Changes to a minibinder against an SCP2 domain-containing protein

The target was an SCP2 domain-containing protein from Pseudomonadota, possibly a single domain of it.

Target sequence: MHAGLKQLVALSGFGLAMLAGQVHAAPVMMSAEWAAQACEAWNKDATLTTGLAGKWIKNDHGHGFKVIQMYRTDCEGSPYVEMRIADKGGKAMCIYGGKLETAKLDSSVDYLMHATTERWKEMGAGEYGPMKAMMFGRLEFSGPKLEAMGVMGPFGSFLMLVGKVPSDTASCPK

Starting binder sequence: MDELSKEIERLFRELKEKIRENPDNPFARKVKARVKKMSSGFGYFLLDYADEDSKEDAKDALEELLERLD

The two are predicted to dock like this:
């Protein structure tokens, strides 16, 4: 009977082709492809683009952008990914998402964020916000702590954005 | 300062006291390290930057930490 529904669709080649076409492999969470999609999602999120405008995005030590690198702590040996955020037209816009490009971060303006896959999934689902994540050690990061504390609303939106980008969480990035 | 912020400040003071009372507890030592990283920013969080959802997240976290230290 389950094959019967496929036969109704397969008369046009529809069932298998449609399932194959609809079963498009999601990018591995925090792979370069995932980071490119996260960058696109960032630019559609008004809380991020307007909430990080002004003081946060301007504090870049003249680099022209701020760097966010991320990894999953339980994926040992996997490369980090990178996003770059710049002041574009008075908004904090993502201008790059992909493989690691910055060898040395400026820890006074840039962020390196990490958590286990399970904790990334919890934060991405909105199960708790950045205050609880930090207090329980579920999210760790290096970077300007006072700056991050000043933008907790947008910070929470960024954690939820991780969950909005479709991803394969069973594999580790390569 | 609104009532939620006052409650968060009270919970934070209580947490610091419980940590001091439990110096050999492994969970208390981990919490102490995390709280120390955050202390300098907490005033900014309460007074200038936190929306209601962020304050509720902080209250929730503090209440759970206190329960685990009882």
């Amino acid at each position: 009977m389950h094959a019967g529904l496929k036969q109704l669709v397969a008369l046009s080649g529809f069932g298998l082709a449609m399932l194959a076409g609809q079963v498009h492999a999601a990018p591995v969470m925090m792979s370069a492809e995932w980071a490119a999609q996260a960058c696109e999602a960032w630019n559609k999120d008004a809380t991020l683009t307007t909430g990080l405008a002004g003081k946060w995005i301007k504090n870049d030590h003249g680099h022209g952008f701020k760097v966010i690198q991320m990894y999953r702590t339980d994926c040992e040996g996997s490369p980090y990914v990178e996003m770059r955020i710049a002041d574009k037209g008075g908004k904090a816009m993502c201008i790059y998402g992909g493989k690691l490009e910055t060898a040395k971060l400026d820890s006074s303006v840039d962020y390196l964020m990490h958590a286990t896959t399970e904790r990334w999934k919890e934060m991405g689902a909105g199960e708790y916000g950045p205050m609880k994540a930090m207090m329980f050690g579920r999210l760790e990061f290096s970077g300007p702590k006072l700056e991050a504390m000043g933008v907790m609303g947008p910070f929470g939106s960024f954690l939820m954005l991780v969950g909005k980008v479709p991803s394969d969480t069973a594999s580790c990035p390569k | 300062m609104d009532e939620l912020s006052k409650e968060i400040e009270r919970l934070f003071r209580e947490l610091k006291e419980k940590i001091r009372e439990n110096p050999d507890n492994p969970f208390a030592r981990k919490v102490k390290a995390r709280v120390k990283k955050m202390s300098s920013g907490f005033g900014y969080f309460l007074l200038d930057y936190a929306d209601e959802d962020s304050k509720e997240d902080a209250k929730d976290a503090l209440e759970e930490l206190l329960e685990r230290l009882d």

All structures were computed, and every binding outcome was inferred from them rather than measured.

The first design changed the binder with K37R, F45A and S54P. F45, in helix 2, had rested against target M131, M149 and M152, while S54 only grazed the target and K37 had no steady contact. The predicted effect was negative, so the starting binder remained the running best. R37 reached target K145 and P54 met M152, but A45 kept only M149. Losing the ring among the methionines may have outweighed the gains, though it was not tested alone.

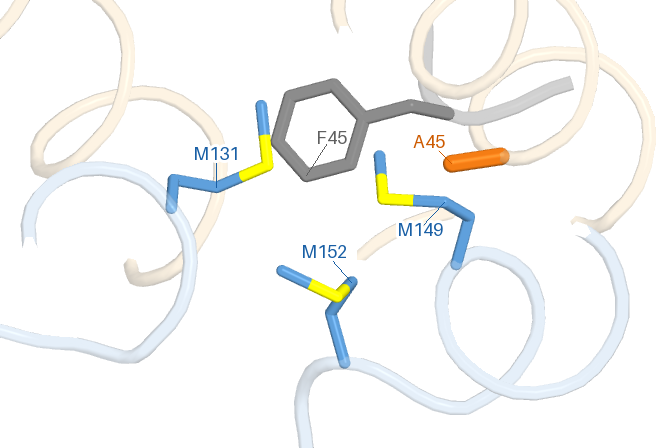
F45A beside target M131, M149 and M152, with the old side chain gray, the new one orange and target residues blue. Only one of the repeated predictions is pictured each time, with dashes for its possible hydrogen bonds; the description keeps to bonds found in a majority of the models.

Y49G replaced a loop tyrosine that had no steady contact with the target. Predicted affinity was much higher, and this became the running best. G49 formed a backbone-to-backbone hydrogen bond with target M152, and binder Y44 gained contact with target G150. Small, flexible glycine probably let the loop approach more closely.

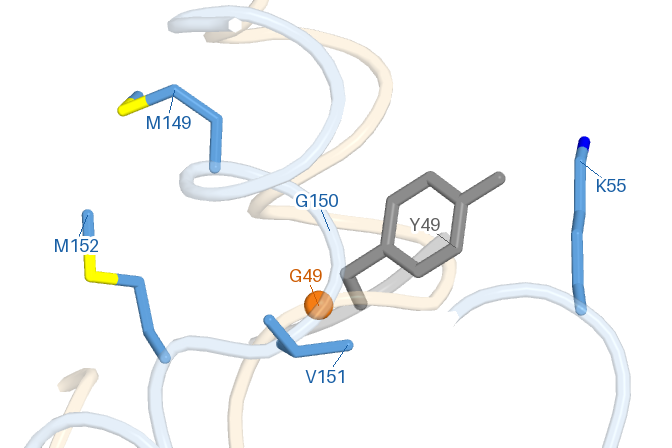
Y49G with target K55, M149, G150, V151 and M152.

S40P altered a helix 2 serine that brushed target L146. The change was predicted to be helpful and was kept. Proline touched L146 just as lightly, while binder Y44 shifted from target L146 to M149 and binder D57 packed against target M131. Proline may have favored a useful local helix shape, since its own contacts did not explain the gain.

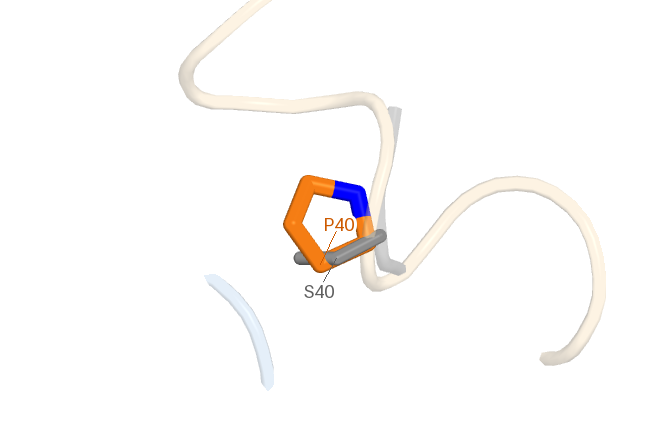
S40P, with no target residue near enough to draw.

A61G removed a helix 3 methyl group that lay against target K132. Predicted affinity was about the same, and the running best stood. G61 only skimmed target K132, M135 and F136, suggesting that the methyl contributed little.

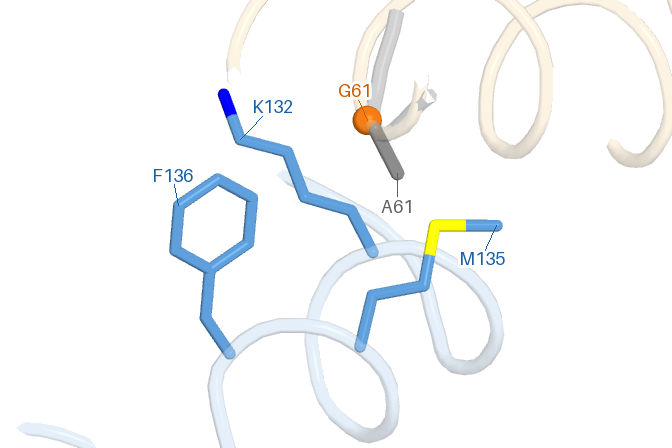
A61G with target K132, M135 and F136.

K36H changed a helix 2 residue with no lasting target contact. It was predicted to be harmless but brought no gain and was not kept. Histidine likewise stayed clear of the target. Binder Y44 traded target M149 and G150 for L146, so its exact partners seemed to matter little.

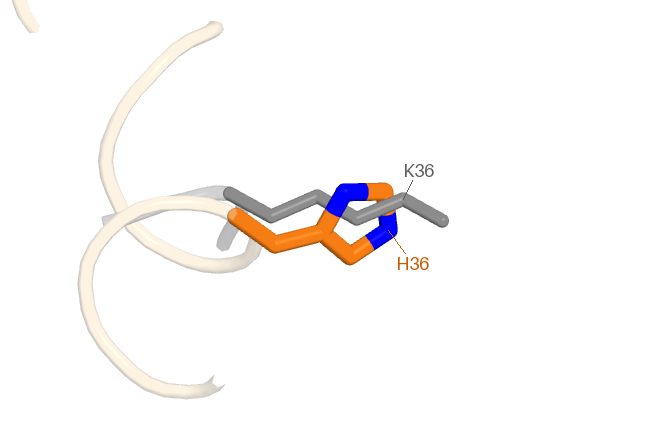
K36H, with no target residue in drawing range.

R34H, M38P and L65V came together. R34 had hydrogen-bonded to the backbone of target M135 and lain against M135, F136 and G137. M38 had contacted target M131, M134, M135 and M149, and L65 had touched M135 and F136. The set was predicted to be very harmful and was dropped. The binder could no longer be placed on the target with confidence. Shorter side chains and another proline in helix 2 could each have undermined the interface.

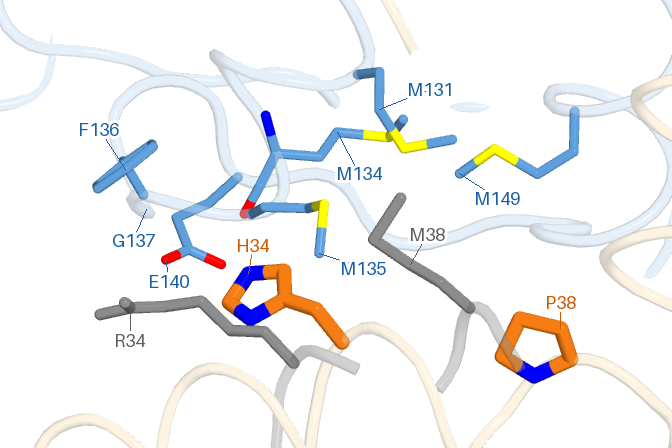
R34H and M38P with target M131, M134, M135, F136, G137, E140 and M149.

K37A shortened a helix 2 lysine that just reached target K145. The predicted effect was neutral, and lysine stayed. A37 made no steady target contact, but there had probably been little to lose.

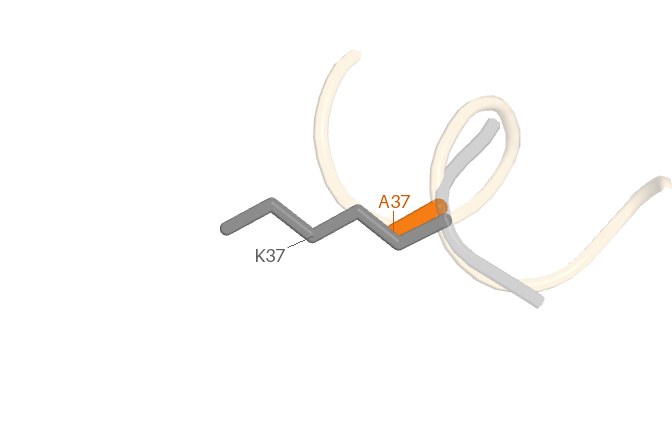
K37A, with no target residue close enough to show.

S54W replaced a helix 3 serine in faint contact with target M131, M152 and G153. It was expected to reduce affinity sharply and was discarded. Tryptophan spread over target G129, P130, G153, G156 and M160, while binder D57 lost its packing against target M131. The bulky ring may have disturbed how helix 3 sat, despite touching more of the target.

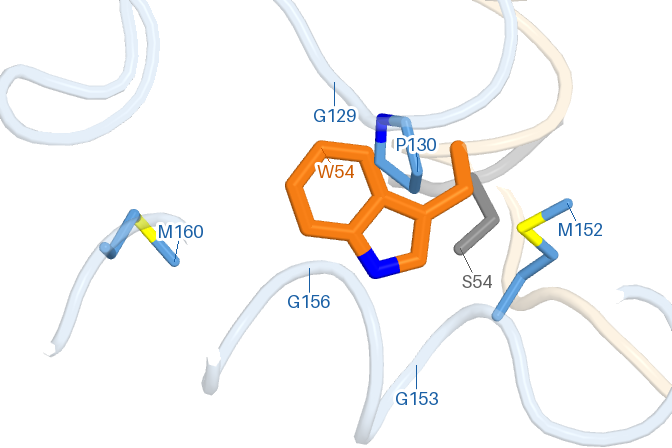
S54W with target G129, P130, M152, G153, G156 and M160.

G49R put a long side chain on the loop glycine, which by then lightly touched target M149 through M152. Predicted affinity was lower, so glycine stayed. R49 lay against target G150 but brought its positive charge near the target's K55, and binder R34 lost its hydrogen bond to target M135. Repulsion may have contributed, although glycine's advantage over tyrosine as well pointed to a need for smallness or flexibility.

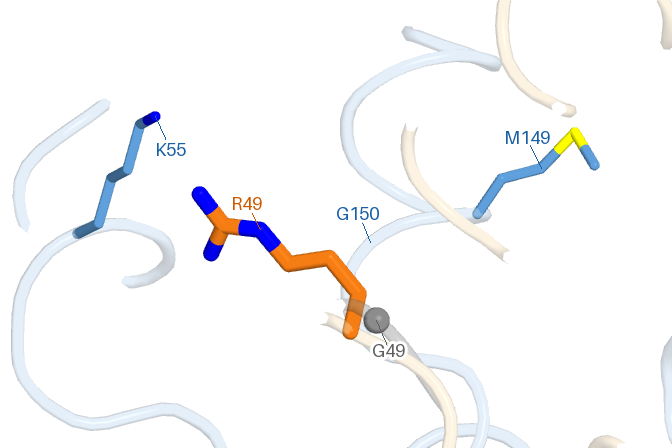
G49R with target K55, M149 and G150.

The next design combined R34F, A58S and L65F. R34 had hydrogen-bonded to target M135 and packed along M135 to G137, A58 had touched target M131, and L65 had met M135 and F136. The predicted effect was strongly negative, and none was kept. F34 lay against target M131, M134 and M135, while binder M38 lost M131 and M135. S58 still touched target M131, and F65 held only F136. The F34 ring, unable to make arginine's side-chain hydrogen bonds, may have displaced M38, but the changes were not separated.

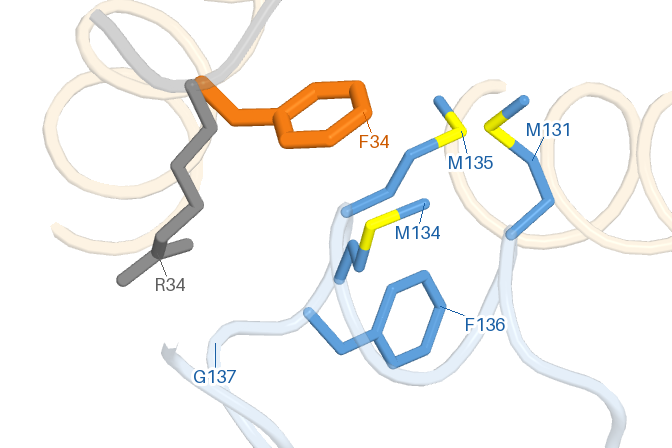
R34F with target M131, M134, M135, F136 and G137.

A33G, V35I and F42M all fell in helix 2. Only F42 had steady target contacts, with M131 and M135. Together they were expected to enhance affinity, and all three entered the running best. M42 packed against target M131 and M149, I35 grazed M135, and G33 had no steady contact. A flexible methionine may have fitted this methionine-rich surface better than a rigid ring, though no single change could be credited.

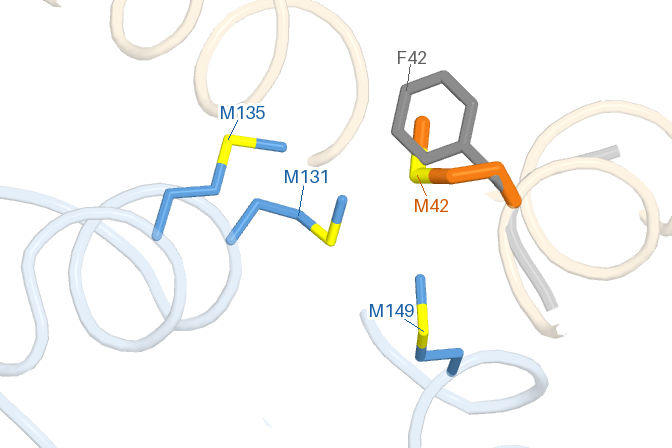
F42M with target M131, M135 and M149.

D48G removed a loop aspartate with no steady partner on the target. Predicted affinity hardly moved, and the change was not carried forward. G48 merely brushed target G150, suggesting that the benefit of glycine at binder position 49 did not extend to its neighbor.

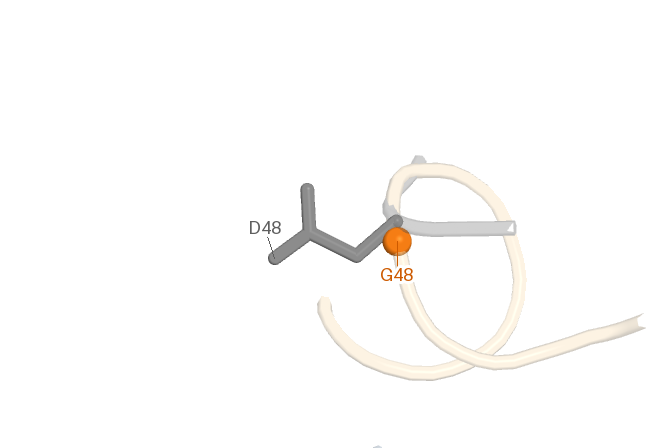
D48G, with no target residue near enough to appear.

D24N, G43P and A61G were tried as a set. D24, in a loop, and G43, in helix 2, had no steady target contact, while A61 rested on target K132. Predicted affinity was far lower, and the running best was unchanged. N24 and P43 stayed off the target, G61 skimmed K132 and F136, and binder D60 gained a salt bridge with target K132. These contacts did not explain the loss. Since A61G had been neutral in an earlier design, helix strain from P43 was a plausible cause.

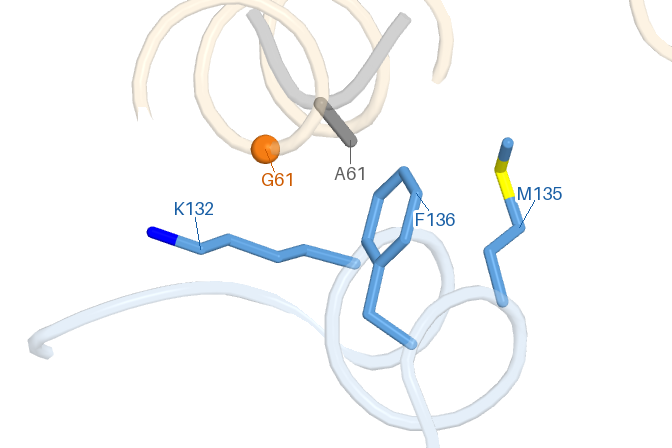
A61G beside target K132, M135 and F136.

A61Y placed a large ring where alanine had met target K132. This was predicted to be very harmful and was rejected. No reliable bound arrangement emerged. With glycine tolerated and tyrosine not, the position probably had little spare room.

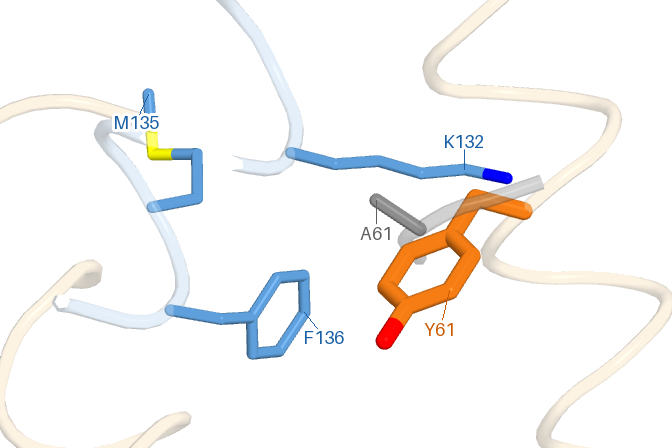
A61Y with target K132, M135 and F136.

L65T changed the helix 3 leucine that lay against target M135 and F136. The predicted effect was strongly negative, so leucine stayed. Threonine scarcely reached either residue, although binder F27 gained contact with F136. A short, polar side chain probably covered this hydrophobic patch poorly.

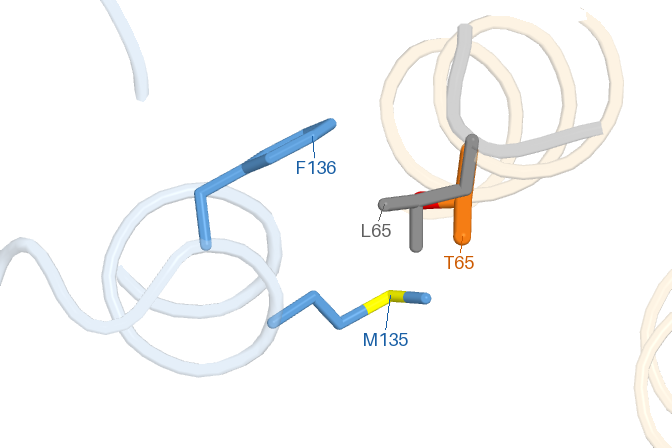
L65T with target M135 and F136.

L65P replaced the same leucine, the partner of target M135 and F136. Predicted affinity was much lower, and the change was set aside. P65 kept only F136. Binder R34 exchanged its packing on target F136 and G137 for M135 and a salt bridge with E140, and binder M38 lost target M134. Proline likely both removed hydrophobic bulk and distorted helix 3.

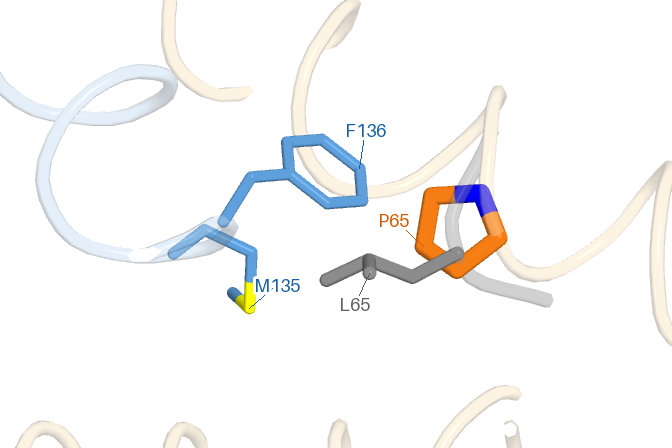
L65P with target M135 and F136.

M42A, A61V and L65I changed residues that had touched, respectively, target M131 and M149, target K132, and target M135 and F136. The design was expected to reduce affinity greatly and was not kept. A42 only grazed target L146 and M149, V61 contacted M131, K132 and M135, and I65 retained leucine's partners. Binder R34, Y44 and F45 lost target F136, L146 and M152, respectively. A gap at position 42 or crowding by the branched residues in helix 3 could have been responsible.

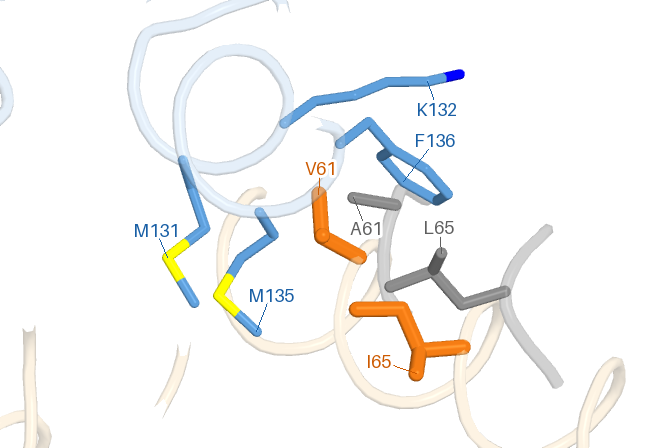
A61V and L65I with target M131, K132, M135 and F136.

The best design overall carried A33G, V35I, S40P, F42M and Y49G. Its predicted affinity was much higher than that of the starting binder, and its interface was modelled with confidence.

Final binder sequence: MDELSKEIERLFRELKEKIRENPDNPFARKVKGRIKKMSPGMGYFLLDGADEDSKEDAKDALEELLERLD

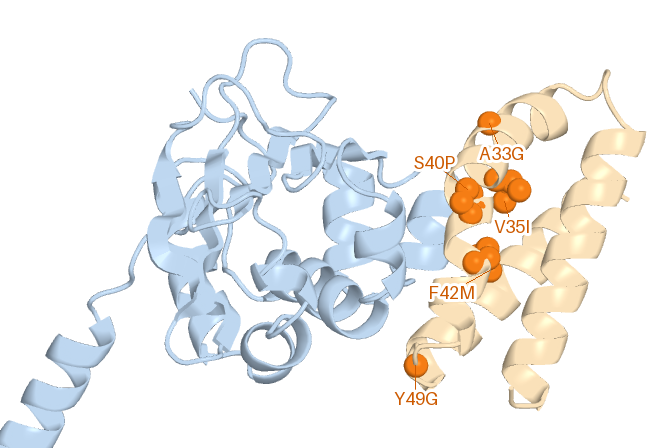
The whole final complex, with the target pale blue, the binder pale orange and side chains that differ from the start as orange spheres.

The predictions favored hydrophobic cover for the target's methionines and F136. Binder M38, M42 and F45 shared the patch formed by target M131, M134, M149 and M152, with Y44 alongside on target L146. Binder M38, L62 and L65 covered target M135, and L65 also met F136. Polar contacts accompanied this packing: binder R34 hydrogen-bonded to the backbone of target M135, binder D57 to the backbone of target G129, M131 and K132, and binder E64 formed a salt bridge with target K132. Binder Y44, D57, L62 and E64 were never varied, so their importance was inferred from contacts alone.

The predictions also favored small binder residues where the chains came close, namely glycine at 49, serine at 54 and alanine or glycine at 61. They disfavored large rings at 54 and 61, arginine at 49 near the target's K55, and every design that replaced binder R34, M38, F45 or L65, although of these four only L65 was changed alone. Proline was predicted to be helpful at binder position 40, but every design that introduced it elsewhere had lower predicted affinity.